Reading an antibody interface on an Actinomycetes dehydrogenase domain

The target is a 3-hydroxyacyl-CoA dehydrogenase NAD-binding domain-containing protein from Actinomycetes, and the chain shown may be only one domain of it. The binder is an antibody Fv, made of a VH and a VL chain. Residues are numbered sequentially along each chain.

Target sequence: MTEKECAVTVERVGVVGAGQMGAGIAEVCARAHVDVLVCEQTRELTTAGRARILRSLDRGVSSGKITERERDHAARRLRFTSDL

Starting design: VH: DVQLQESGPSLVKPSQTLSLTCSVTGDVLLVYKLSWIRKFPGNRLEYMGYVYYDGDTFYNPSLKSRISITRDTSKNQYYLDLNSVTTEDTATYYCANEGFDYWGQGTLVTVSA VL: DIVLTQSPATLSVTPGNSVSLSCRASQSVDDDLHWYQQKSHESPRLLIKYADERMSGIPSRFRGRGRGTRFRLSINSVETEDFGMYFCQQRKSQLLTFGGGTKLEIK

Predicted structure:
Amino acid sequence: MTEKECAVTVERVGVVGAGQMGAGIAEVCARAHVDVLVCEQTRELTTAGRARILRSLDRGVSSGKITERERDHAARRLRFTSDL
Amino acid sequence: DVQLQESGPSLVKPSQTLSLTCSVTGDVLLVYKLSWIRKFPGNRLEYMGYVYYDGDTFYNPSLKSRISITRDTSKNQYYLDLNSVTTEDTATYYCANEGFDYWGQGTLVTVSA
Amino acid sequence: DIVLTQSPATLSVTPGNSVSLSCRASQSVDDDLHWYQQKSHESPRLLIKYADERMSGIPSRFRGRGRGTRFRLSINSVETEDFGMYFCQQRKSQLLTFGGGTKLEIK
């Protein structure tokens, strides 16, 4: 069991798990210009979570909710780790 | 920071398959889509295609069914296979991340009889 | 395919002077146009993304502008380290394409 270790400030958030709910939280925070660290238990889970979030951002571009530039900026605010 | 490095043979005979590896080290989770690009003699750059971390791909139509881009996420390695090469495939081959802010150093592959 | 045409092919300049490099796209790429520098025996180095956003560590003398089909890269007060090849790249389509390059050389 990996304990959540998040330094929560106006500009930084930690998210434990990138399942459907965690991925949504991470995306919203990244689009709001908050740096996000997503913690998963395994490399496979970090891979799946990252892919889920990035595909959701791509859907935002396709639907016109965000621009390509906004997507790039949001994606760059996401970091993933399976080590704490 | 993440580091990318291409490796593979520097000489391939016509009609053979060119096989290259891109090895990713450092902050490997920064690489979620890996692209292959080649630079021909005369400084023309050509985008070859990508593979997403989950295996989804896109290939330059000019390379049609000759190209395959794959990955092994347990090794943090990405692979380029280009079948049935000719001398026109002589180029320096690069791998790069989605944002193209990290590139490998490039590997020159010569196709010659 | 979206064709990117760079001009001039070669630009000779005395250090200290300013230059402007052109990239024209065959159809609109919005702001999804990016600039690279490549020196001999090196990999391409991303200078500017999304037409005008300078990458971290890139000197402020590099400035990009443009949208749609016409883009420019300006280098104010060229320094000796700036000589080399410059490429534009579009990422609007899935099939990314590059311009033919502009060689910046000492006059």
């Amino acid at each position: 069991m990996t304990e959540k270790e998040c330094a929560v400030t106006v500009e930084r958030v930690g998210v434990v798990g990138a399942g459907q709910m965690g991925a949504g939280i991470a995306e919203v925070c990244a689009r709001a210009h908050v740096d996000v660290l997503v913690c998963e238990q395994t490399r496979e889970l970090t891979t799946a979570g990252r892919a889920r979030i990035l595909r959701s951002l791509d859907r935002g571009v396709s639907s016109g909710k965000i621009t390509e530039r906004e997507r790039d900026h949001a994606a760059r605010r996401l970091r993933f780790t399976s080590d704490l | 920071d993440v580091q990318l490095q291409e490796s593979g043979p520097s000489l391939v005979k016509p009609s053979q398959t060119l096989s290259l590896t891109c090895s990713v080290t450092g902050d490997v989770l920064l690489v979620y889509k890996l692209s292959w690009i080649r630079k021909f003699p005369g400084n023309r750059l050509e985008y070859m295609g990508y593979v997403y971390y989950d295996g989804d791909t896109f290939y330059n139509p000019s390379l049609k069914s000759r190209i395959s881009i794959t990955r092994d996420t347990s090794k943090n390695q990405y692979y380029l296979d280009l079948n049935s090469v000719t001398t026109e495939d002589t180029a320096t081959y690069y791998c790069a991340n989605e944002g193209f802010d990290y590139w490998g150093q490039g590997t020159l592959v010569t196709v010659s009889a | 395919d979206i064709v990117l045409t760079q001009s001039p092919a070669t630009l000779s300049v005395t250090p200290g002077n300013s230059v402007s490099l052109s990239c024209r796209a065959s159809q609109s790429v919005d702001d999804d146009l990016h600039w690279y520098q490549q020196k001999s025996h090196e990999s391409p180095r991303l200078l500017i993304k999304y037409a005008d956003e300078r990458m971290s560590g890139i000197p402020s003398r590099f400035r990009g502008r443009g949208r749609g089909t016409r883009f420019r890269l300006s280098i104010n007060s060229v320094e000796t380290e700036d000589f080399g090849m410059y490429f534009c790249q579009q990422r609007k389509s899935q099939l990314l394409t590059f311009g033919g390059g502009t060689k910046l050389e000492i006059k």

The starting design lies across a helical face of the target that is rich in charged residues. VH covers one side. In CDR-H1, L29 rests on target T46 and its backbone hydrogen-bonds to R50, while Y32 sits against R50 and L54. In CDR-H2, Y52 hydrogen-bonds to D58, Y53 covers T47, and D54 and D56 both form salt bridges with R55. In CDR-H3, E98 pairs with R71. VL covers the other side. D31 in CDR-L1 and D52 in CDR-L2 pair with R69, framework K49 pairs with D72, Y50 in CDR-L2 lies over E68, R69 and D72, and E53 reaches H73.

Both the structures and the binding changes described here come from a computational model that scores predicted interfaces; nothing has been measured. Each trial is compared with the reference, meaning the best design so far.

The first trial changes two neighbors in CDR-H1, V28Y and L29P. V28 has no lasting contact with the target, while L29 rests on T46 and hydrogen-bonds to R50 through its backbone. Do V28Y and L29P together make this a weaker predicted binder of the target?
No, a stronger one is predicted, and both edits are carried forward. Oddly, the new contacts are thin: Y28 and P29 each only graze R50. The contacts listed don't explain the gain, and the trial can't say which edit matters.

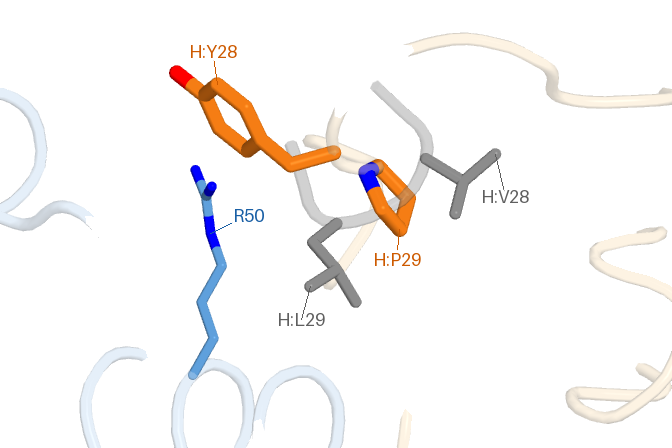
VH V28Y and L29P in close-up with target residue R50; the old side chains are gray, the new ones orange and the target blue, with the old binder laid onto the new pose. Only one of the repeated predictions is pictured each time, with dashes for its possible hydrogen bonds; a bond that most other predictions lack is treated as absent in the text.

The next trial joins Y53T in VH with D31I and Y50R in VL. In the reference, VH Y53 covers T47, A48 and A51, VL D31 forms a salt bridge with R69, and VL Y50 lies over E68, R69 and D72, with hydrogen bonds to the backbone of E68 and, from its own backbone, to R69. Would this variant be expected to bind the target weaker than the reference, or stronger?
Weaker, most likely, so the reference stays as it is. The model does not settle on a trustworthy placement for any of the three new residues. One plausible reason is that the trio gives up two aromatic rings and a negative charge that faced an arginine, but the edits can't be separated.

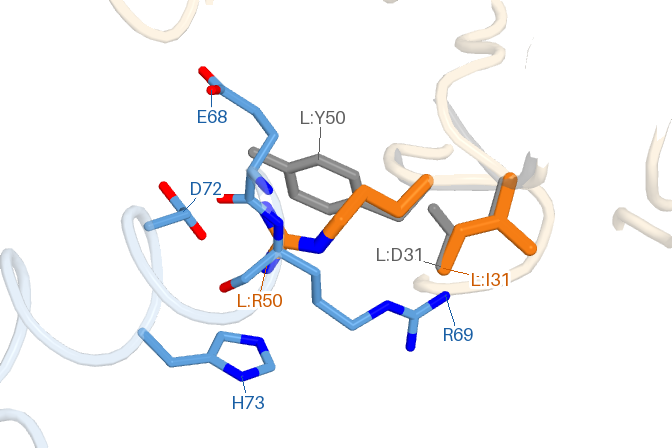
VL Y50R and D31I in close-up with target residues E68, R69, D72 and H73, the variant laid onto the earlier design's pose.

Now take Y28Q and Y53H in VH together with Y50H in VL. At this stage VH Y28 only grazes R50, while VH Y53 and VL Y50 make the broad contacts just described. Assuming this variant were built, would it be predicted to beat the reference?
Probably not; the two are predicted to be about even, and the reference is kept. Q28 makes slight contact with R43 and F80, and H53 with T47 and A51. VL H50 still covers R69 and D72 and keeps its backbone hydrogen bond to R69. Histidine is also a flat aromatic ring, which may be why the two changed tyrosines cost so little here, though the three effects could also be offsetting one another.

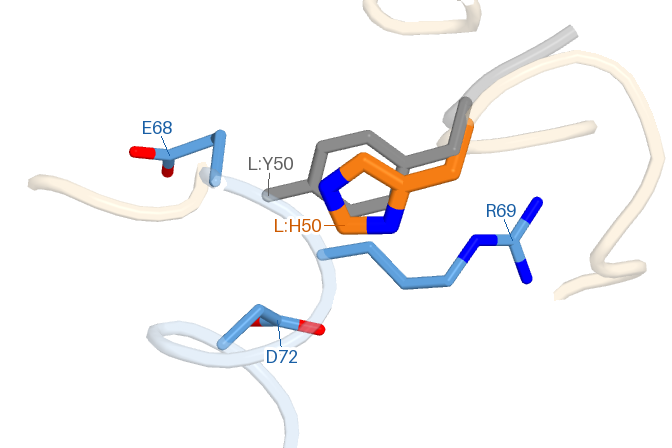
VL Y50H in close-up with target residues E68, R69 and D72.

Another trio combines Y52N in CDR-H2, G99D in CDR-H3 and D31E in CDR-L1. Y52 now lies against R55, G99 touches nothing on the target, and VL D31 pairs with R69. I only have budget for variants predicted to improve binding. Does this one qualify?
It qualifies; predicted binding goes up, and all three edits are carried forward. N52 makes no lasting contact, so the tyrosine seems dispensable there. D99 gains a salt bridge with R71, despite sitting near the like-charged D72, and E31 keeps the pairing with R69 while also lying against it. Added negative charge beside arginine is a likely contributor, but no single edit can take the credit. Elsewhere, VL Y50 gains a hydrogen bond to E68, while VH D56 loses its salt bridge with R55.

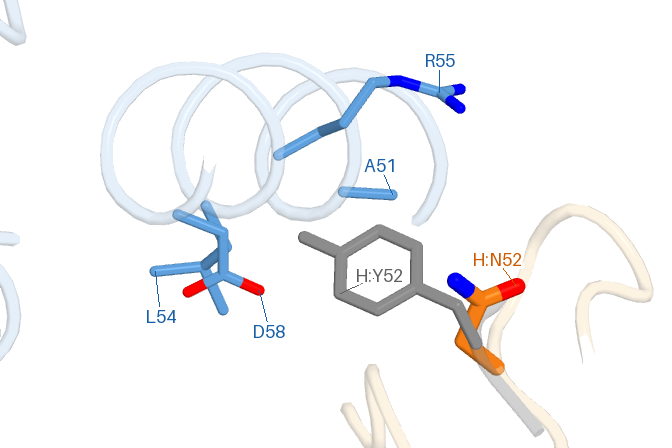
VH Y52N in close-up with target residues A51, L54, R55 and D58.

The following trial swaps Y32N in CDR-H1 with Y50N and E53Q in CDR-L2. VH Y32 nestles against A51, L54 and R55. VL Y50 lies over E68, R69 and D72 and hydrogen-bonds to E68. VL E53 forms salt bridges with R69 and R76 and hydrogen-bonds to H73. Rank this variant against the reference: which is predicted to bind the target more strongly?
The reference, by a large margin, and it stays in place. None of the three new residues gets a reliable position. Two large aromatic side chains become small polar ones and a negative charge disappears, which probably weakens both halves of the interface, though the shares are unknown.

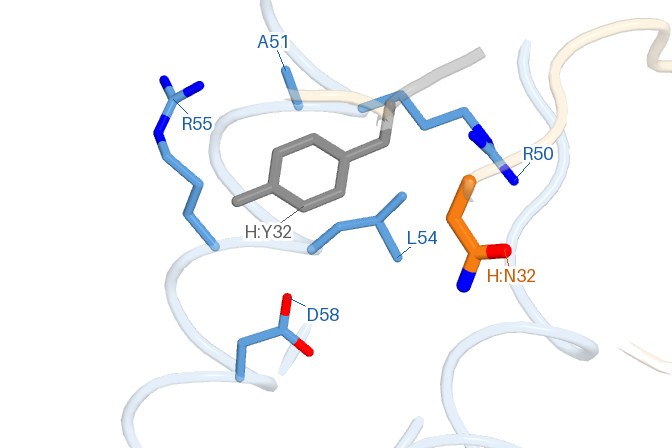
VH Y32N in close-up with target residues R50, A51, L54, R55 and D58.

Imagine a version of this binder that differs from the reference only by Y50R in VL. The tyrosine covers E68, R69 and D72 and hydrogen-bonds to E68. How would its predicted affinity for the target compare?
Much lower than the reference, which is therefore kept. The arginine has no dependable modelled position. This time the edit stands alone, so the predicted loss belongs to it. Even with acidic E68 and D72 close by, a positive charge does not seem to replace the aromatic ring.

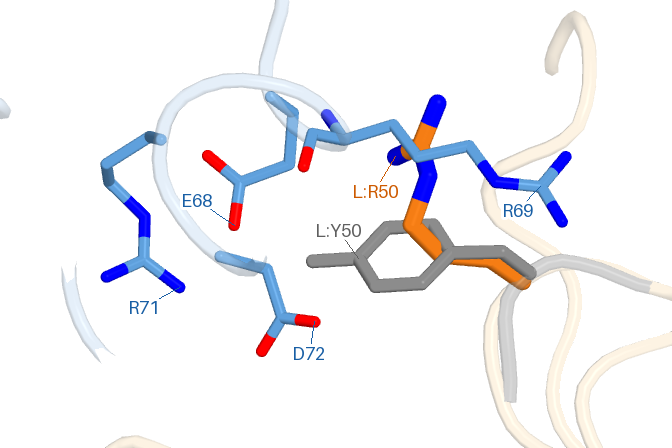
VL Y50R in close-up with target residues E68, R69, R71 and D72, the variant laid onto the earlier design's pose.

VL K49 is a framework residue beside CDR-L2. It forms a salt bridge with D72 while sitting near the like-charged R76. Does K49R, which keeps the positive charge, make this a weaker predicted binder of the target?
Yes, far weaker, and the reference stands. R49 keeps the salt bridge with D72 but now also presses against R76, and neighboring Y50 loses its hydrogen bond to E68. The likely reason is that arginine is bulkier than lysine and crowds a spot where a second positive charge already waits.

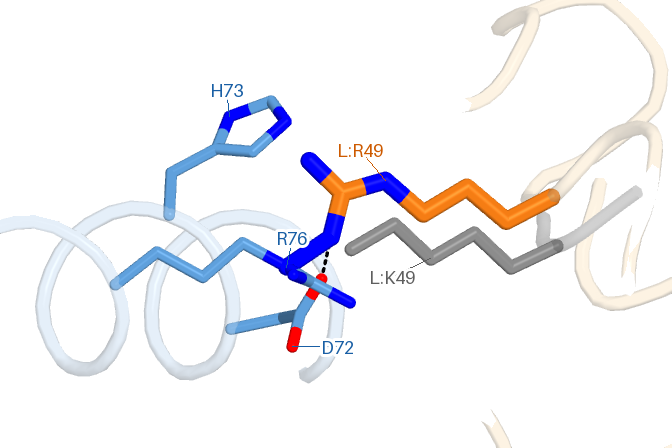
VL K49R in close-up with target residues D72, H73 and R76.

Three VH edits come next: D27W and Y28L in CDR-H1, and Y53D in CDR-H2. D27 hydrogen-bonds to R43 through its backbone, Y28 lies against F80 and T81 and hydrogen-bonds to the backbone of T81, and Y53 covers T47, A48 and A51. Would the variant be expected to bind the target weaker than the reference, or stronger?
Weaker, most likely, and by a lot; the reference is unchanged. W27 keeps the backbone hydrogen bond, L28 loses touch with the target, and D53 forms a salt bridge with R55. That new charge pair evidently doesn't make up for what is lost, perhaps because two aromatic surfaces vanish at once. The trial can't divide the blame.

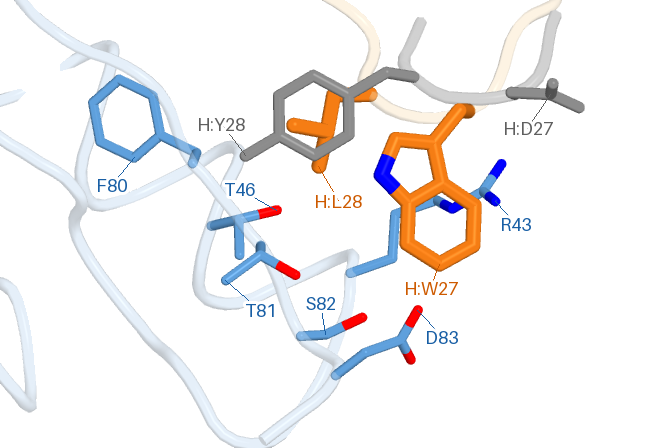
VH Y28L and D27W in close-up with target residues R43, T46, F80, T81, S82 and D83.

Position 27 comes up again, this time alone: D27S in VH. The aspartate's listed contact is a backbone hydrogen bond to R43. Assuming the D27S variant were built, would it be predicted to beat the reference?
Most likely, yes, and by a wide margin; D27S is carried forward. S27 itself touches nothing on the target. The change shows in its neighbors: Y28 moves from F80 to E44, and P29 now rests on T46 and T47, while L30 gives up contacts with T47 and R50. A small, uncharged residue may let the loop settle differently, but that is an inference from the neighbors' contacts.

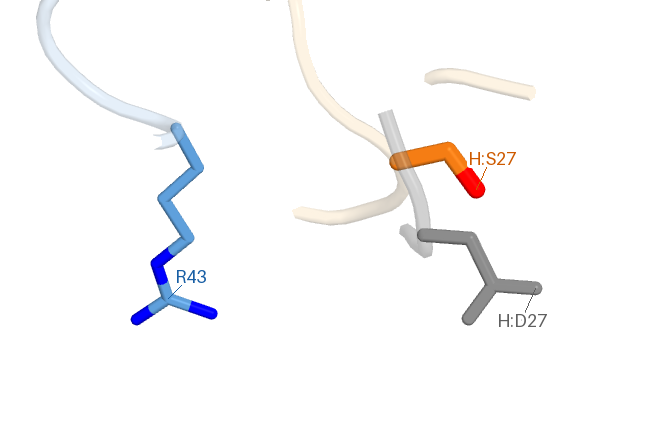
VH D27S in close-up with target residue R43.

With the loop in its new arrangement, VH Y28 lies against R43 and E44. I only have budget for variants predicted to improve binding. Does Y28Q qualify?
It doesn't; predicted binding goes down sharply, and the reference holds. Q28 just grazes R43. Elsewhere, L30 loses its backbone hydrogen bond to T47, and Y32 loses one to D58. Glutamine is polar but has no aromatic ring, which probably matters more now that the tyrosine is properly engaged. The same edit sat in an even trio earlier, when Y28 was hardly in contact.

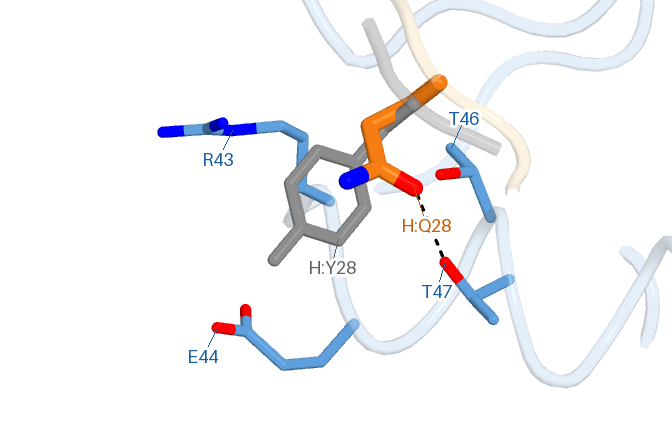
VH Y28Q in close-up with target residues R43, E44, T46 and T47.

VH Y32 nestles against A51, L54 and R55 and hydrogen-bonds to D58, while VL Y50 still covers E68, R69 and D72 and hydrogen-bonds to E68. Rank the variant carrying Y32H in VH and Y50E in VL against the reference: which is predicted to bind the target more strongly?
The reference, by far, so it remains. Neither new side chain is placed with any confidence. At VL 50, a negative charge near E68 and D72 is probably unwelcome. What Y32H contributes can't be isolated.

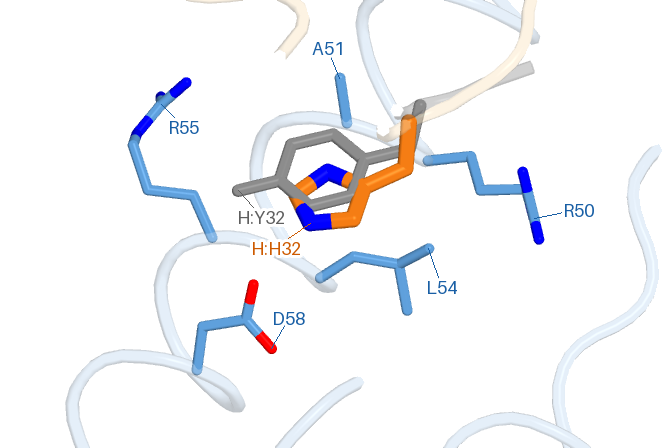
VH Y32H in close-up with target residues R50, A51, L54, R55 and D58, the variant laid onto the earlier design's pose.

Imagine a version of this binder that differs from the reference only by Y53W in VH, one aromatic residue for a larger one. Y53 covers T47, A48 and A51. How would its predicted affinity for the target compare?
Much lower than the reference, which is retained. W53 covers the same three residues, so its own contacts don't explain the result. The neighbors do change: Y28 leaves E44, and P29 leaves T46 and T47. The extra bulk of tryptophan may be disturbing CDR-H1.

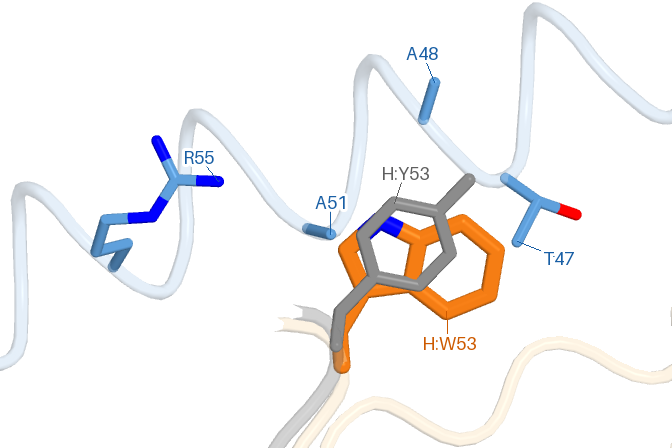
VH Y53W in close-up with target residues T47, A48, A51 and R55.

Back to VH Y28, which lies against R43 and E44 in a neighborhood rich in arginine. Does Y28D make this a weaker predicted binder of the target?
Yes, far weaker, and the reference stays. D28 does form a salt bridge with R50, but P29 loses its contacts with T46, T47 and R50. One charge pair apparently can't pay for the lost aromatic ring and the disturbed loop.

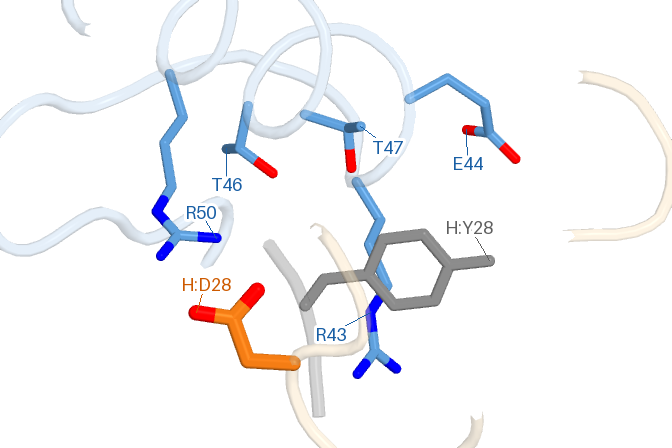
VH Y28D in close-up with target residues R43, E44, T46, T47 and R50.

Two VH edits are paired next, L30E in CDR-H1 and D99E in CDR-H3. L30 hydrogen-bonds to T47 and R50 through its backbone, and D99 pairs with R71 while sitting near like-charged D72. Would this variant be expected to bind the target weaker than the reference, or stronger?
Weaker, most likely, and by a large amount; neither edit is kept. E30 holds on to the backbone hydrogen bond to R50 but not the one to T47, and E99 repeats the contacts of D99. Y28 and P29 lose their hold on E44, T46 and T47. Putting a charge where a greasy side chain sat may unsettle the loop, but the pair can't be untangled.

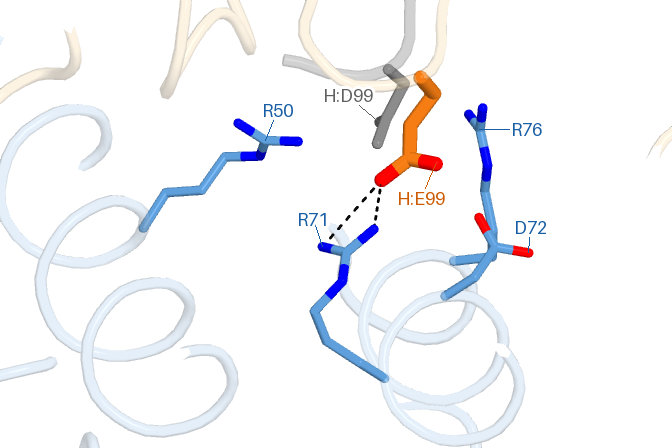
VH D99E in close-up with target residues R50, R71, D72 and R76.

This trial unites D54A in VH with D32H and Y50T in VL. VH D54 lies against R55 and forms a salt bridge with it, VL D32 makes only slight contact with E68, and VL Y50 has its usual broad contacts. Assuming the variant were built, would it be predicted to beat the reference?
Probably not; it is predicted to fall far short, and the reference stands. No new residue is placed reliably. Losing both an acidic partner for R55 and the ring at VL 50 is a reasonable explanation, though the trial doesn't separate them.

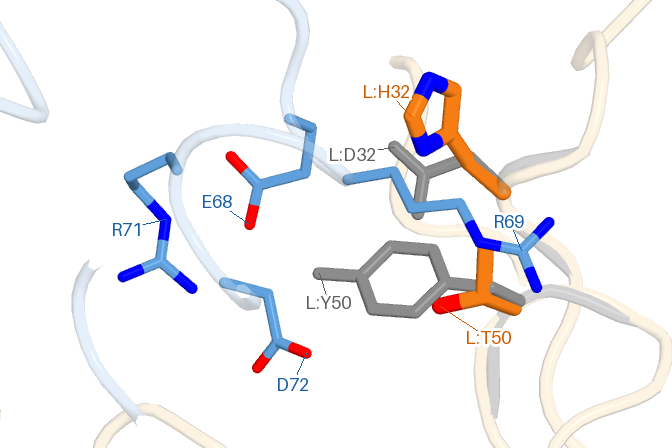
VL Y50T and D32H in close-up with target residues E68, R69, R71 and D72, the variant laid onto the earlier design's pose.

VL Y50 is now tested alone once more, with its cover over E68, R69 and D72 and its hydrogen bond to E68 intact. I only have budget for variants predicted to improve binding. Does Y50D qualify?
It doesn't; predicted binding drops steeply, and the reference is unchanged. The aspartate gets no reliable position. It is small, lacks a ring and brings negative charge close to E68 and D72, a likely source of repulsion.

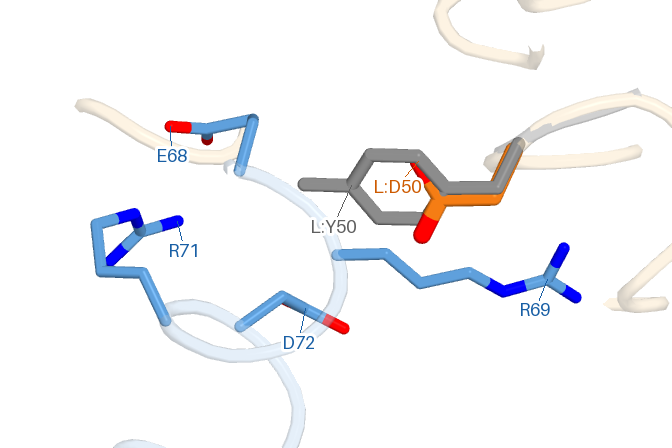
VL Y50D in close-up with target residues E68, R69, R71 and D72, the variant laid onto the earlier design's pose.

One more pair, both in VH: Y28S in CDR-H1 and E98G in CDR-H3. Y28 lies against R43 and E44, and E98 now forms a salt bridge with R50. Rank this variant against the reference: which is predicted to bind the target more strongly?
The reference, by a wide margin. S28 and G98 both lack lasting contact with the target, and P29 lets go of T46, T47 and F80. An aromatic ring and a charge partner disappear together, which likely explains much of the loss, in unknown proportions.

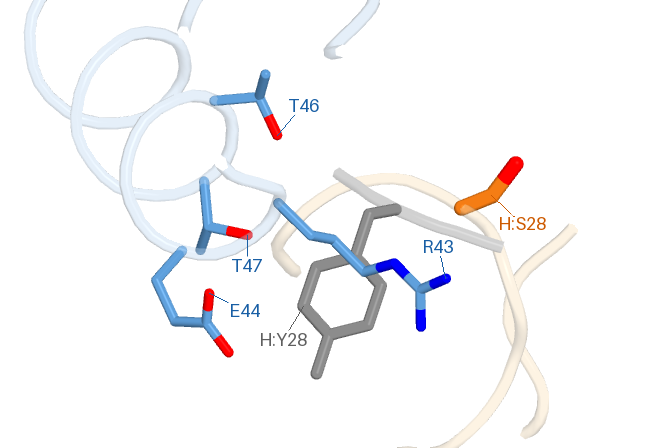
VH Y28S in close-up with target residues R43, E44, T46 and T47.

The reference left standing, and so the best design overall, is the one completed by D27S. It carries D27S, V28Y, L29P, Y52N and G99D in VH and D31E in VL, and it is predicted to bind far more strongly than the starting design.

Final design: VH: DVQLQESGPSLVKPSQTLSLTCSVTGSYPLVYKLSWIRKFPGNRLEYMGYVNYDGDTFYNPSLKSRISITRDTSKNQYYLDLNSVTTEDTATYYCANEDFDYWGQGTLVTVSA VL: DIVLTQSPATLSVTPGNSVSLSCRASQSVDEDLHWYQQKSHESPRLLIKYADERMSGIPSRFRGRGRGTRFRLSINSVETEDFGMYFCQQRKSQLLTFGGGTKLEIK

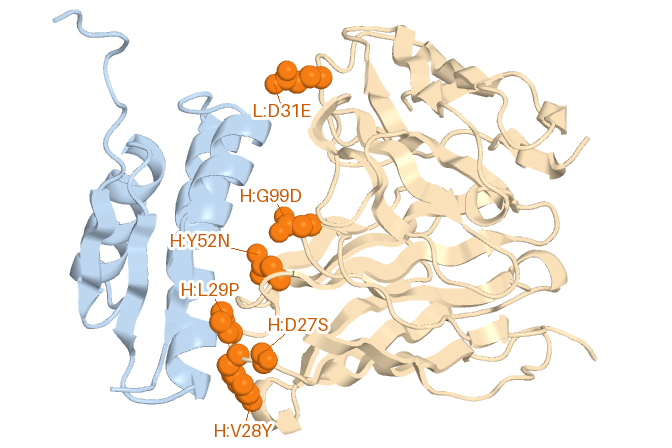
The whole final complex, with the target pale blue, the binder pale orange and the side chains that differ from the start shown as orange spheres.

What does this target want from a binder? The predictions favor aromatic side chains at a few key places, with acidic ones set between them to meet the arginines.

VL 50 has the clearest case. Tyrosine there covers E68, R69 and D72. Arginine and aspartate each fail badly alone, and asparagine, glutamate and threonine appear only in losing combinations. Histidine, also aromatic, appears in a trio that comes out even, so it may be tolerable.

VH 28 also favors tyrosine once the loop is settled. Glutamine and aspartate each cost a great deal alone, and leucine and serine sit in losing combinations. VH 53 favors tyrosine in particular, since tryptophan is predicted to be much worse despite touching the same residues. Keep tyrosine at VH 32 as well, with more doubt, because its replacements were always tried alongside a change at VL 50.

At VH 27, small and uncharged serine is strongly favored over aspartate, apparently through its effect on neighboring residues. At VL 49, keep lysine: arginine holds the same salt bridge yet is predicted to be far worse.

Acidic side chains suit the arginines: VH D54 facing R55, VH E98 facing R50, VH D99 facing R71, and VL E31 and D52 facing R69. These contacts make chemical sense, but no trial tests any of them alone. VH 52, by contrast, seems not to need its tyrosine.

What to avoid is trading an aromatic ring for a small or charged residue in the hope that one new salt bridge will pay for it, adding bulk where the fit is already close, and judging an edit by its own contacts alone. Several of the largest predicted changes here come with shifts in the residues next door.